# Replacements in a minibinder against a fungal phosphatase

The target was a phosphatase from Agaricomycetes incertae sedis, or possibly one domain of it: MSVVTETFDAILFDMDGTLVDSTEGVIGAWNAFKITYPHLVVEAARFEQEIVNSSRKDGKEGIVALPGVRGITESLLSSEDSRNRWALCTSATRVYATAALQIAGIPTPNNFIAAEDVHNGKPAPDPYVEGAKLCGVDPKRCLVVEDAPAGIYSGQAAGCKTLAVITSHTREVMIQAKPDYLVRNLSR

The starting design was a 66-residue minibinder: SEKTPEEVFEELLEKAAELKERGVPKDSQEMKDFRFILGIEELLLGRYERENGVNFPWPKVYAHLM

The predicted pose of the binder on its target:
Amino acid sequence: MSVVTETFDAILFDMDGTLVDSTEGVIGAWNAFKITYPHLVVEAARFEQEIVNSSRKDGKEGIVALPGVRGITESLLSSEDSRNRWALCTSATRVYATAALQIAGIPTPNNFIAAEDVHNGKPAPDPYVEGAKLCGVDPKRCLVVEDAPAGIYSGQAAGCKTLAVITSHTREVMIQAKPDYLVRNLSR
Amino acid sequence: SEKTPEEVFEELLEKAAELKERGVPKDSQEMKDFRFILGIEELLLGRYERENGVNFPWPKVYAHLM
Repeated sequence: MSVVTETFDAILFDMDGTLVDSTEGVIGAWNAFKITYPHLVVEAARFEQEIVNSSRKDGKEGIVALPGVRGITESLLSSEDSRNRWALCTSATRVYATAALQIAGIPTPNNFIAAEDVHNGKPAPDPYVEGAKLCGVDPKRCLVVEDAPAGIYSGQAAGCKTLAVITSHTREVMIQAKPDYLVRNLSR
Repeated sequence: SEKTPEEVFEELLEKAAELKERGVPKDSQEMKDFRFILGIEELLLGRYERENGVNFPWPKVYAHLM
């Protein structure tokens, strides 16, 4: 059995589908929006609030840490050498992303790019370029960890290496985006 | 009547193509609203993909936005 070892100066994580599984919260919010807001016009902040609300209703876990995530993020934060060499780069607002990490029991990184911090979101390179900048490293030395095609394209456009996790889409769908690496999830 | 996941995907593809054809700026509110909806639908359709062994051709959608 062979092991592939690669060295990077920073890791840039997506949140939804990569650090947290928010699928049930999204479904709950979508159903609530259709009931509460009959128009199809959706404001991101209102929709995000319903994801949080739905995640706590009826004892269901709408936002949970994905396998391996708590261990990895705790490890990264425990060392002075690594705690500033990772970032969260999310399409979500900062308020929602902070709440989601809290609900999932994931420590908040020092370097944090939210929707408000970029001019153009994924698949544009902006989130990962800014994430690399916060970490103080060249994007070419960064690993982007993503569950979705848009995020893989964003990381590639930023000049980063990309690791696809198979948490939201099929392996076949993620291979279409041509990531540099692919794993089932972040656990052993 | 409810739309099938395949109909939802085709509508996303058609909308992405329409936005490109109209030359809608990447930083416009219309594009930001579409990307927000696209992100939600990508998550929901991903679940459908896994549950049903379906693989939507996402590169076609994102080619119109890049």

The site combined helices and loops. The binder's second helix set F36, I40 and L43 against a hydrophobic target surface formed by V26, V42, A44 and F47, while its R47 made a salt bridge to target E24. From the same helix, E42, E49 and R50 met the target loop running from I166 to T170. The third helix laid W58 and Y62 across target P123, P149, A150, Y153, H169 and V173.

Binding was never measured, and all structures and outcomes here are computed predictions.

## E49P

The first mutant, E49P, underperformed the starting design in silico. Binder E49 had hydrogen-bonded to target H169, and the mutant could not be placed reliably. Proline cannot make that bond and probably also disturbed the second helix.

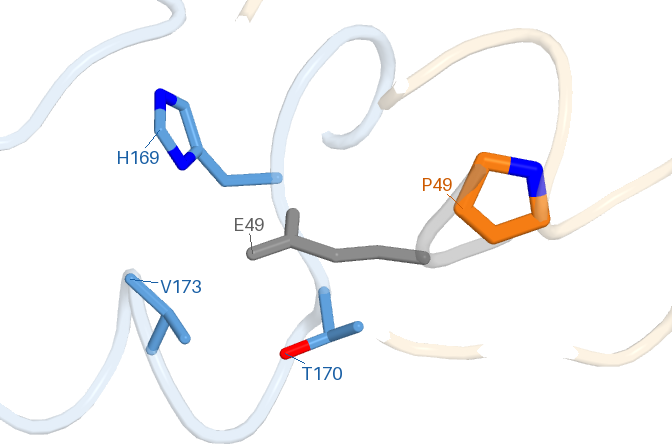
E49P near target H169, T170 and V173, with the old side chain in gray, the new one in orange and target residues in blue. In every panel, a dashed line is a polar contact in that particular model; the text counts only contacts that most of the models share.

## E42L

E42L was predicted to bind more weakly than the start. The binder's glutamate had rested against target P149 and H169, and with leucine no dependable pose emerged. Since leucine is of similar size, the missing carboxylate may have mattered more than bulk.

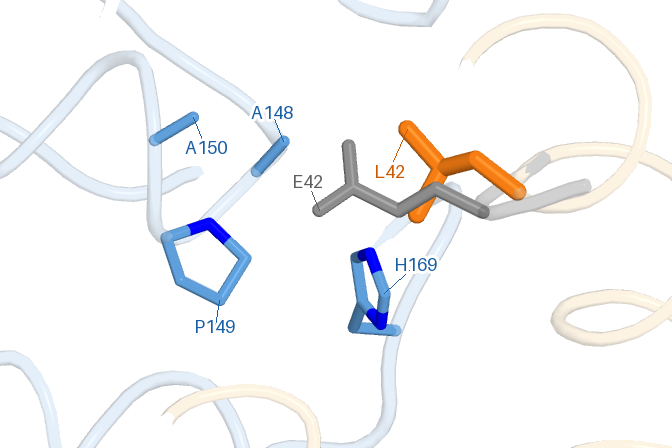
E42L beside target A148, P149, A150 and H169.

## G46H

By the score, G46H was far inferior to the start. Binder G46, in the second helix, had only grazed target S168 and H169. The mutant's placement was uncertain, but an imidazole ring plausibly had no room where helix and loop came so close.

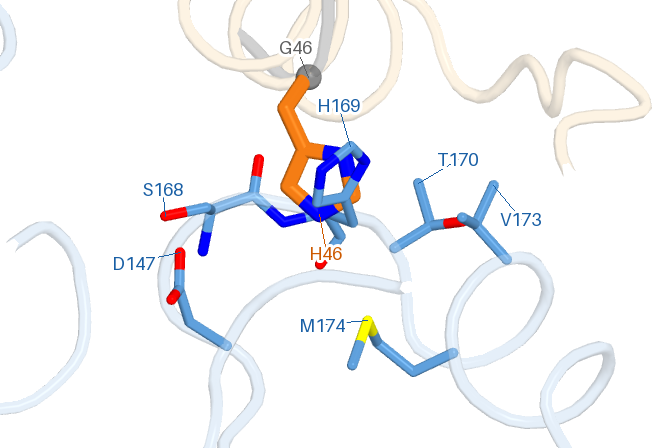
G46H laid onto the earlier design's pose, near target D147, S168, H169 and T170.

## P59E

P59E outperformed the start in silico and became the best design so far. In the binder's third helix, proline had leaned on target Q176, whereas glutamate only brushed Q176 and Y153. Binder N55 also gained a contact with target E172. With so little direct contact, the benefit may have come from freeing the backbone of proline's constraint.

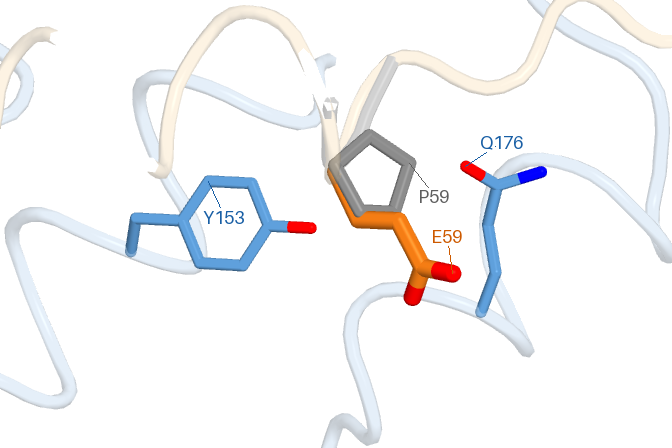
P59E with target Y153 and Q176.

## E59R/Y62W

The double mutant E59R/Y62W was inferior by the score to the P59E design. Arginine stayed as peripheral as glutamate had been. Tryptophan at binder position 62 kept the tyrosine's contacts with target P123, A150 and Y153 but lost P149. Either a poorer ring fit or the charge reversal could have been responsible.

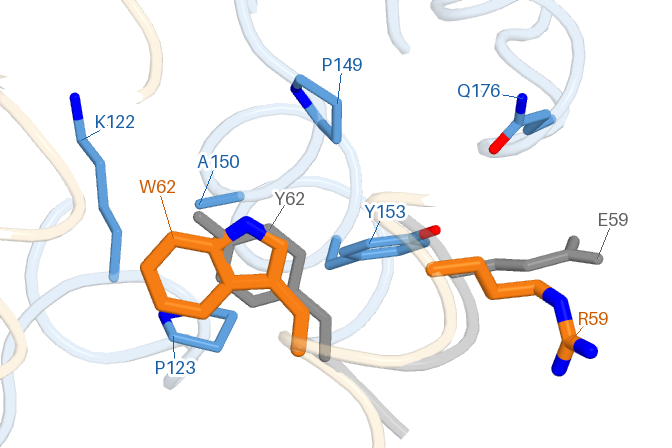
E59R/Y62W among target P123, P149, A150, Y153 and Q176.

## I37E/N55E

I37E/N55E had much weaker predicted binding than the P59E design. N55, in a binder loop, had hydrogen-bonded to target T170 and touched E172 and V173, while binder I37 had no consistent partner. The mutant gave no trustworthy pose. Repulsion from target E172 was one possible cause, but neither replacement was tested alone.

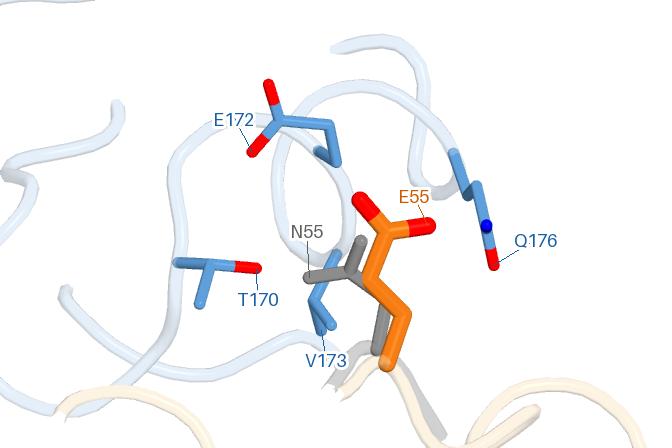
N55E near target T170, E172, V173 and Q176.

## E42Q

E42Q underperformed the best design so far in silico. Glutamine nearly matches the shape of the glutamate that lay against target P149 and H169, yet the complex became ill-defined. This suggested that the negative charge itself contributed.

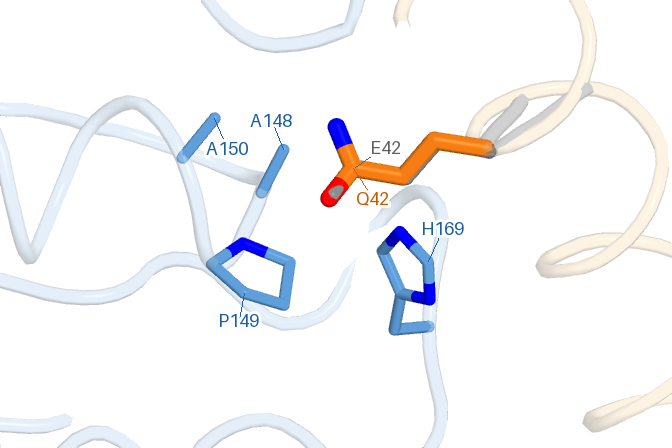
E42Q next to target A148, P149, A150 and H169.

## E42P

E42P was predicted to bind far more weakly than the P59E design, and its position on the target was unresolved. Proline removed the carboxylate beside target P149 and H169 and probably distorted the binder's second helix too, which would explain a larger penalty than for leucine or glutamine.

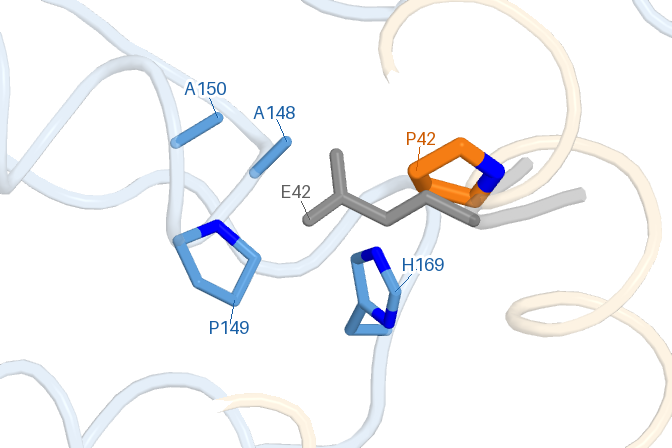
E42P facing target A148, P149, A150 and H169.

## E49L/R50W/F56K

The triple mutant E49L/R50W/F56K greatly underperformed the P59E design in silico. Binder E49 had hydrogen-bonded to target H169, and the backbone of binder F56 to target Q176. Binder R50 had bonded to the backbone of target I166 while lying along T167 to T170. No reliable pose remained. Hydrophobic side chains probably suited that polar loop badly, although the individual effects could not be separated.

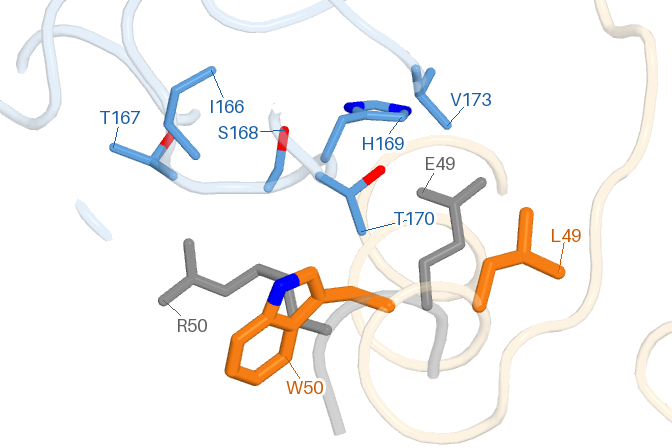
E49L/R50W with target I166 through T170 and V173.

## F36T

F36T was much inferior by the score to the best design so far. The binder's phenyl ring had covered target A44 and F47, and the mutant was not docked with any certainty. Threonine was probably too short and polar for this patch, and its branched side chain is less favorable in a helix.

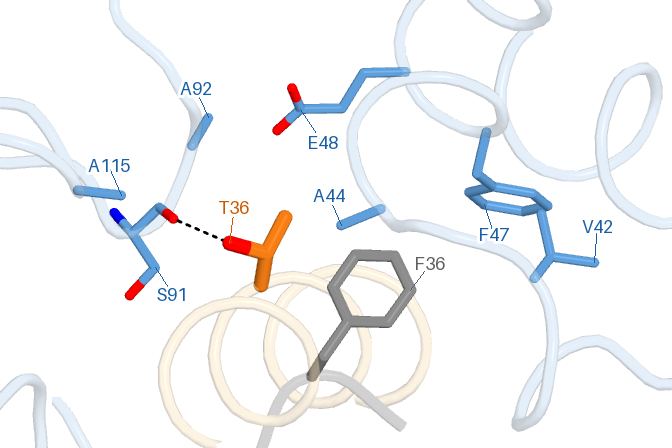
F36T near target V42, A44, F47 and E48.

## Y62L

Y62L was predicted to bind more tightly than the P59E design and was carried forward. Leucine held on to target P149, A150 and Y153, while binder L65 took up the contact with target P123. Binder R35 gained target G121, although binder E42 and N55 lost their packing against target H169 and E172, respectively. An aliphatic side chain apparently could serve this patch, but the mixed changes did not single out a cause.

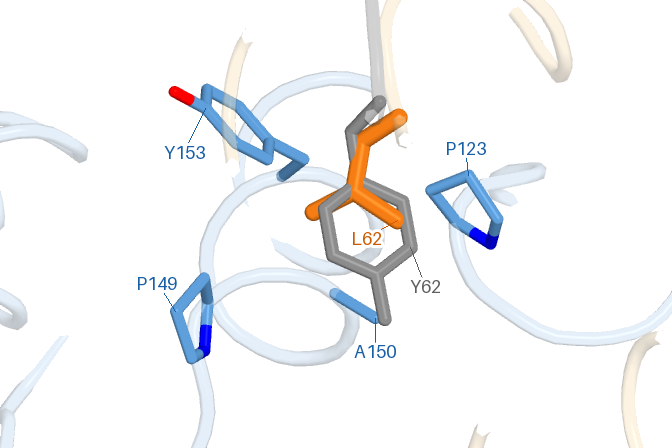
Y62L against target P123, P149, A150 and Y153.

## R35H

R35H underperformed the P59E/Y62L design in silico. Histidine, in the binder's second helix, kept arginine's contact with target G121 and added a hydrogen bond to the backbone of target K122. The contacts therefore did not explain the result.

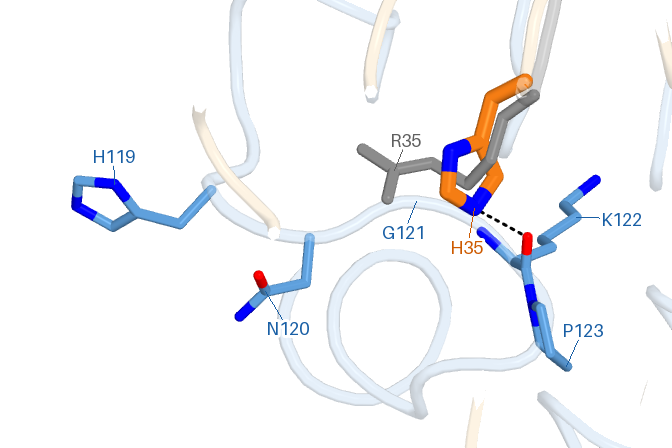
R35H beside target H119 through P123.

## L13K/F36Y

L13K/F36Y was superior by the score to the P59E/Y62L design, and both replacements were carried forward. Tyrosine preserved the ring's packing against target A44 and F47 and added a hydrogen bond to target E48. Binder L44 reached target I27, and a backbone hydrogen bond formed between binder E42 and target H169. Position 13, in the binder's first helix, had no lasting target contact with either side chain, but an indirect contribution from lysine could not be excluded.

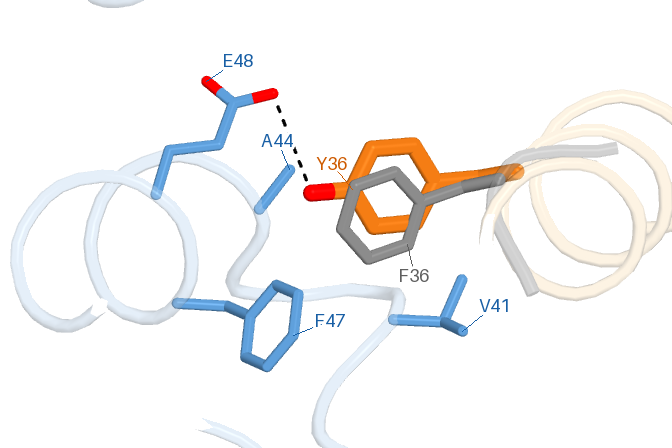
F36Y with target V41, A44, F47 and E48.

## E42S

E42S was predicted to bind much more weakly than the best design so far. By then binder E42 had a hydrogen bond to the backbone of target A150, as well as the backbone bond with target H169. The mutant had no well-defined pose. Serine is uncharged and was probably too short to reach A150.

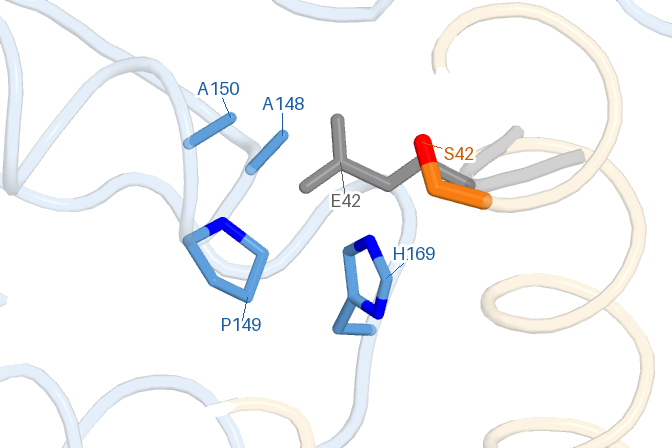
E42S laid onto the earlier design's pose, beside target A148, P149, A150 and H169.

## Y36F/L62Y/M66I

Y36F/L62Y/M66I outperformed the best design so far in silico and replaced it. Two of the replacements restored starting residues. Binder F36 gave up the bond to target E48 but touched V42 along with A44 and F47. Binder Y62 covered target P123, P149, A150 and Y153, as leucine by then also had. At the binder's C terminus, isoleucine kept methionine's contact with target Y153 but not P123.

Elsewhere, binder E41 met target W30, binder E42 regained target P149 while losing the backbone bond with H169, and binder L65 left target P123. No single replacement could be credited, although the result suggested that preferences at positions 36 and 62 might depend on the surrounding sequence.

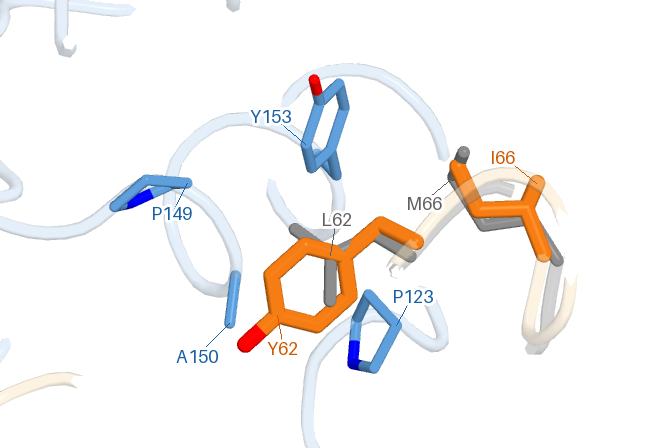
L62Y/M66I near target P123, P149, A150 and Y153.

## L44M/W58I/I66V

L44M/W58I/I66V was predicted to bind far more weakly than the best design so far. Binder L44 had sat against target I27 and W30, and binder I66 against target Y153. Binder W58 had covered target P149 and H169, with its backbone hydrogen-bonded to target Q176. The mutant's arrangement on the target was uncertain. Isoleucine probably could not stand in for the broad indole ring, but the other two replacements may also have contributed.

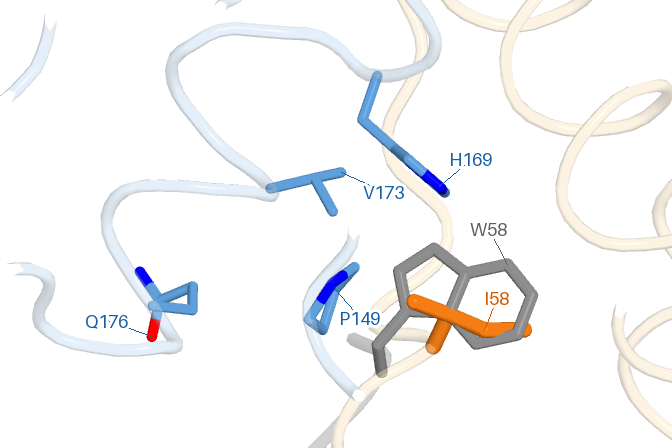
W58I near target P149, H169, V173 and Q176.

## The final design: L13K/P59E/M66I

The best design overall was the Y36F/L62Y/M66I mutant, which differed from the start only by L13K/P59E/M66I. It was far superior to the start by the score, and its interface was predicted with confidence.

Its sequence was: SEKTPEEVFEELKEKAAELKERGVPKDSQEMKDFRFILGIEELLLGRYERENGVNFPWEKVYAHLI

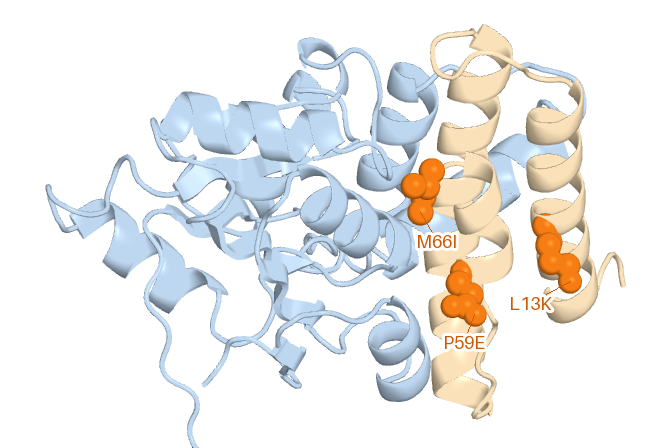
The whole final complex, with the target in pale blue, the binder in pale orange and side chains that differ from the start as orange spheres.

## What this target wants from a binder

Around target H169, the predictions favored a close, polar fit. Glutamate at binder position 42 outperformed all four alternatives, and the tight space at 46 suited glycine far better than histidine. Binder E49, R50 and N55 supplied hydrogen bonds to the same loop, although the last two were changed only in combination with other positions.

On either side, the predictions favored hydrophobic cover: an aromatic ring at binder 36 against target A44 and F47, tyrosine or leucine at 62 against target P149, A150 and Y153, and probably tryptophan at 58. Binder I37, I40, L43 and L44 lined target V26, I27, W30 and F47, next to the salt bridge from binder R47 to target E24, but none of these was tested alone. At peripheral position 59, glutamate was preferred to proline.

The predictions argued against proline in the second helix, losing the carboxylate at 42, bulk at 46 and a small polar side chain at 36.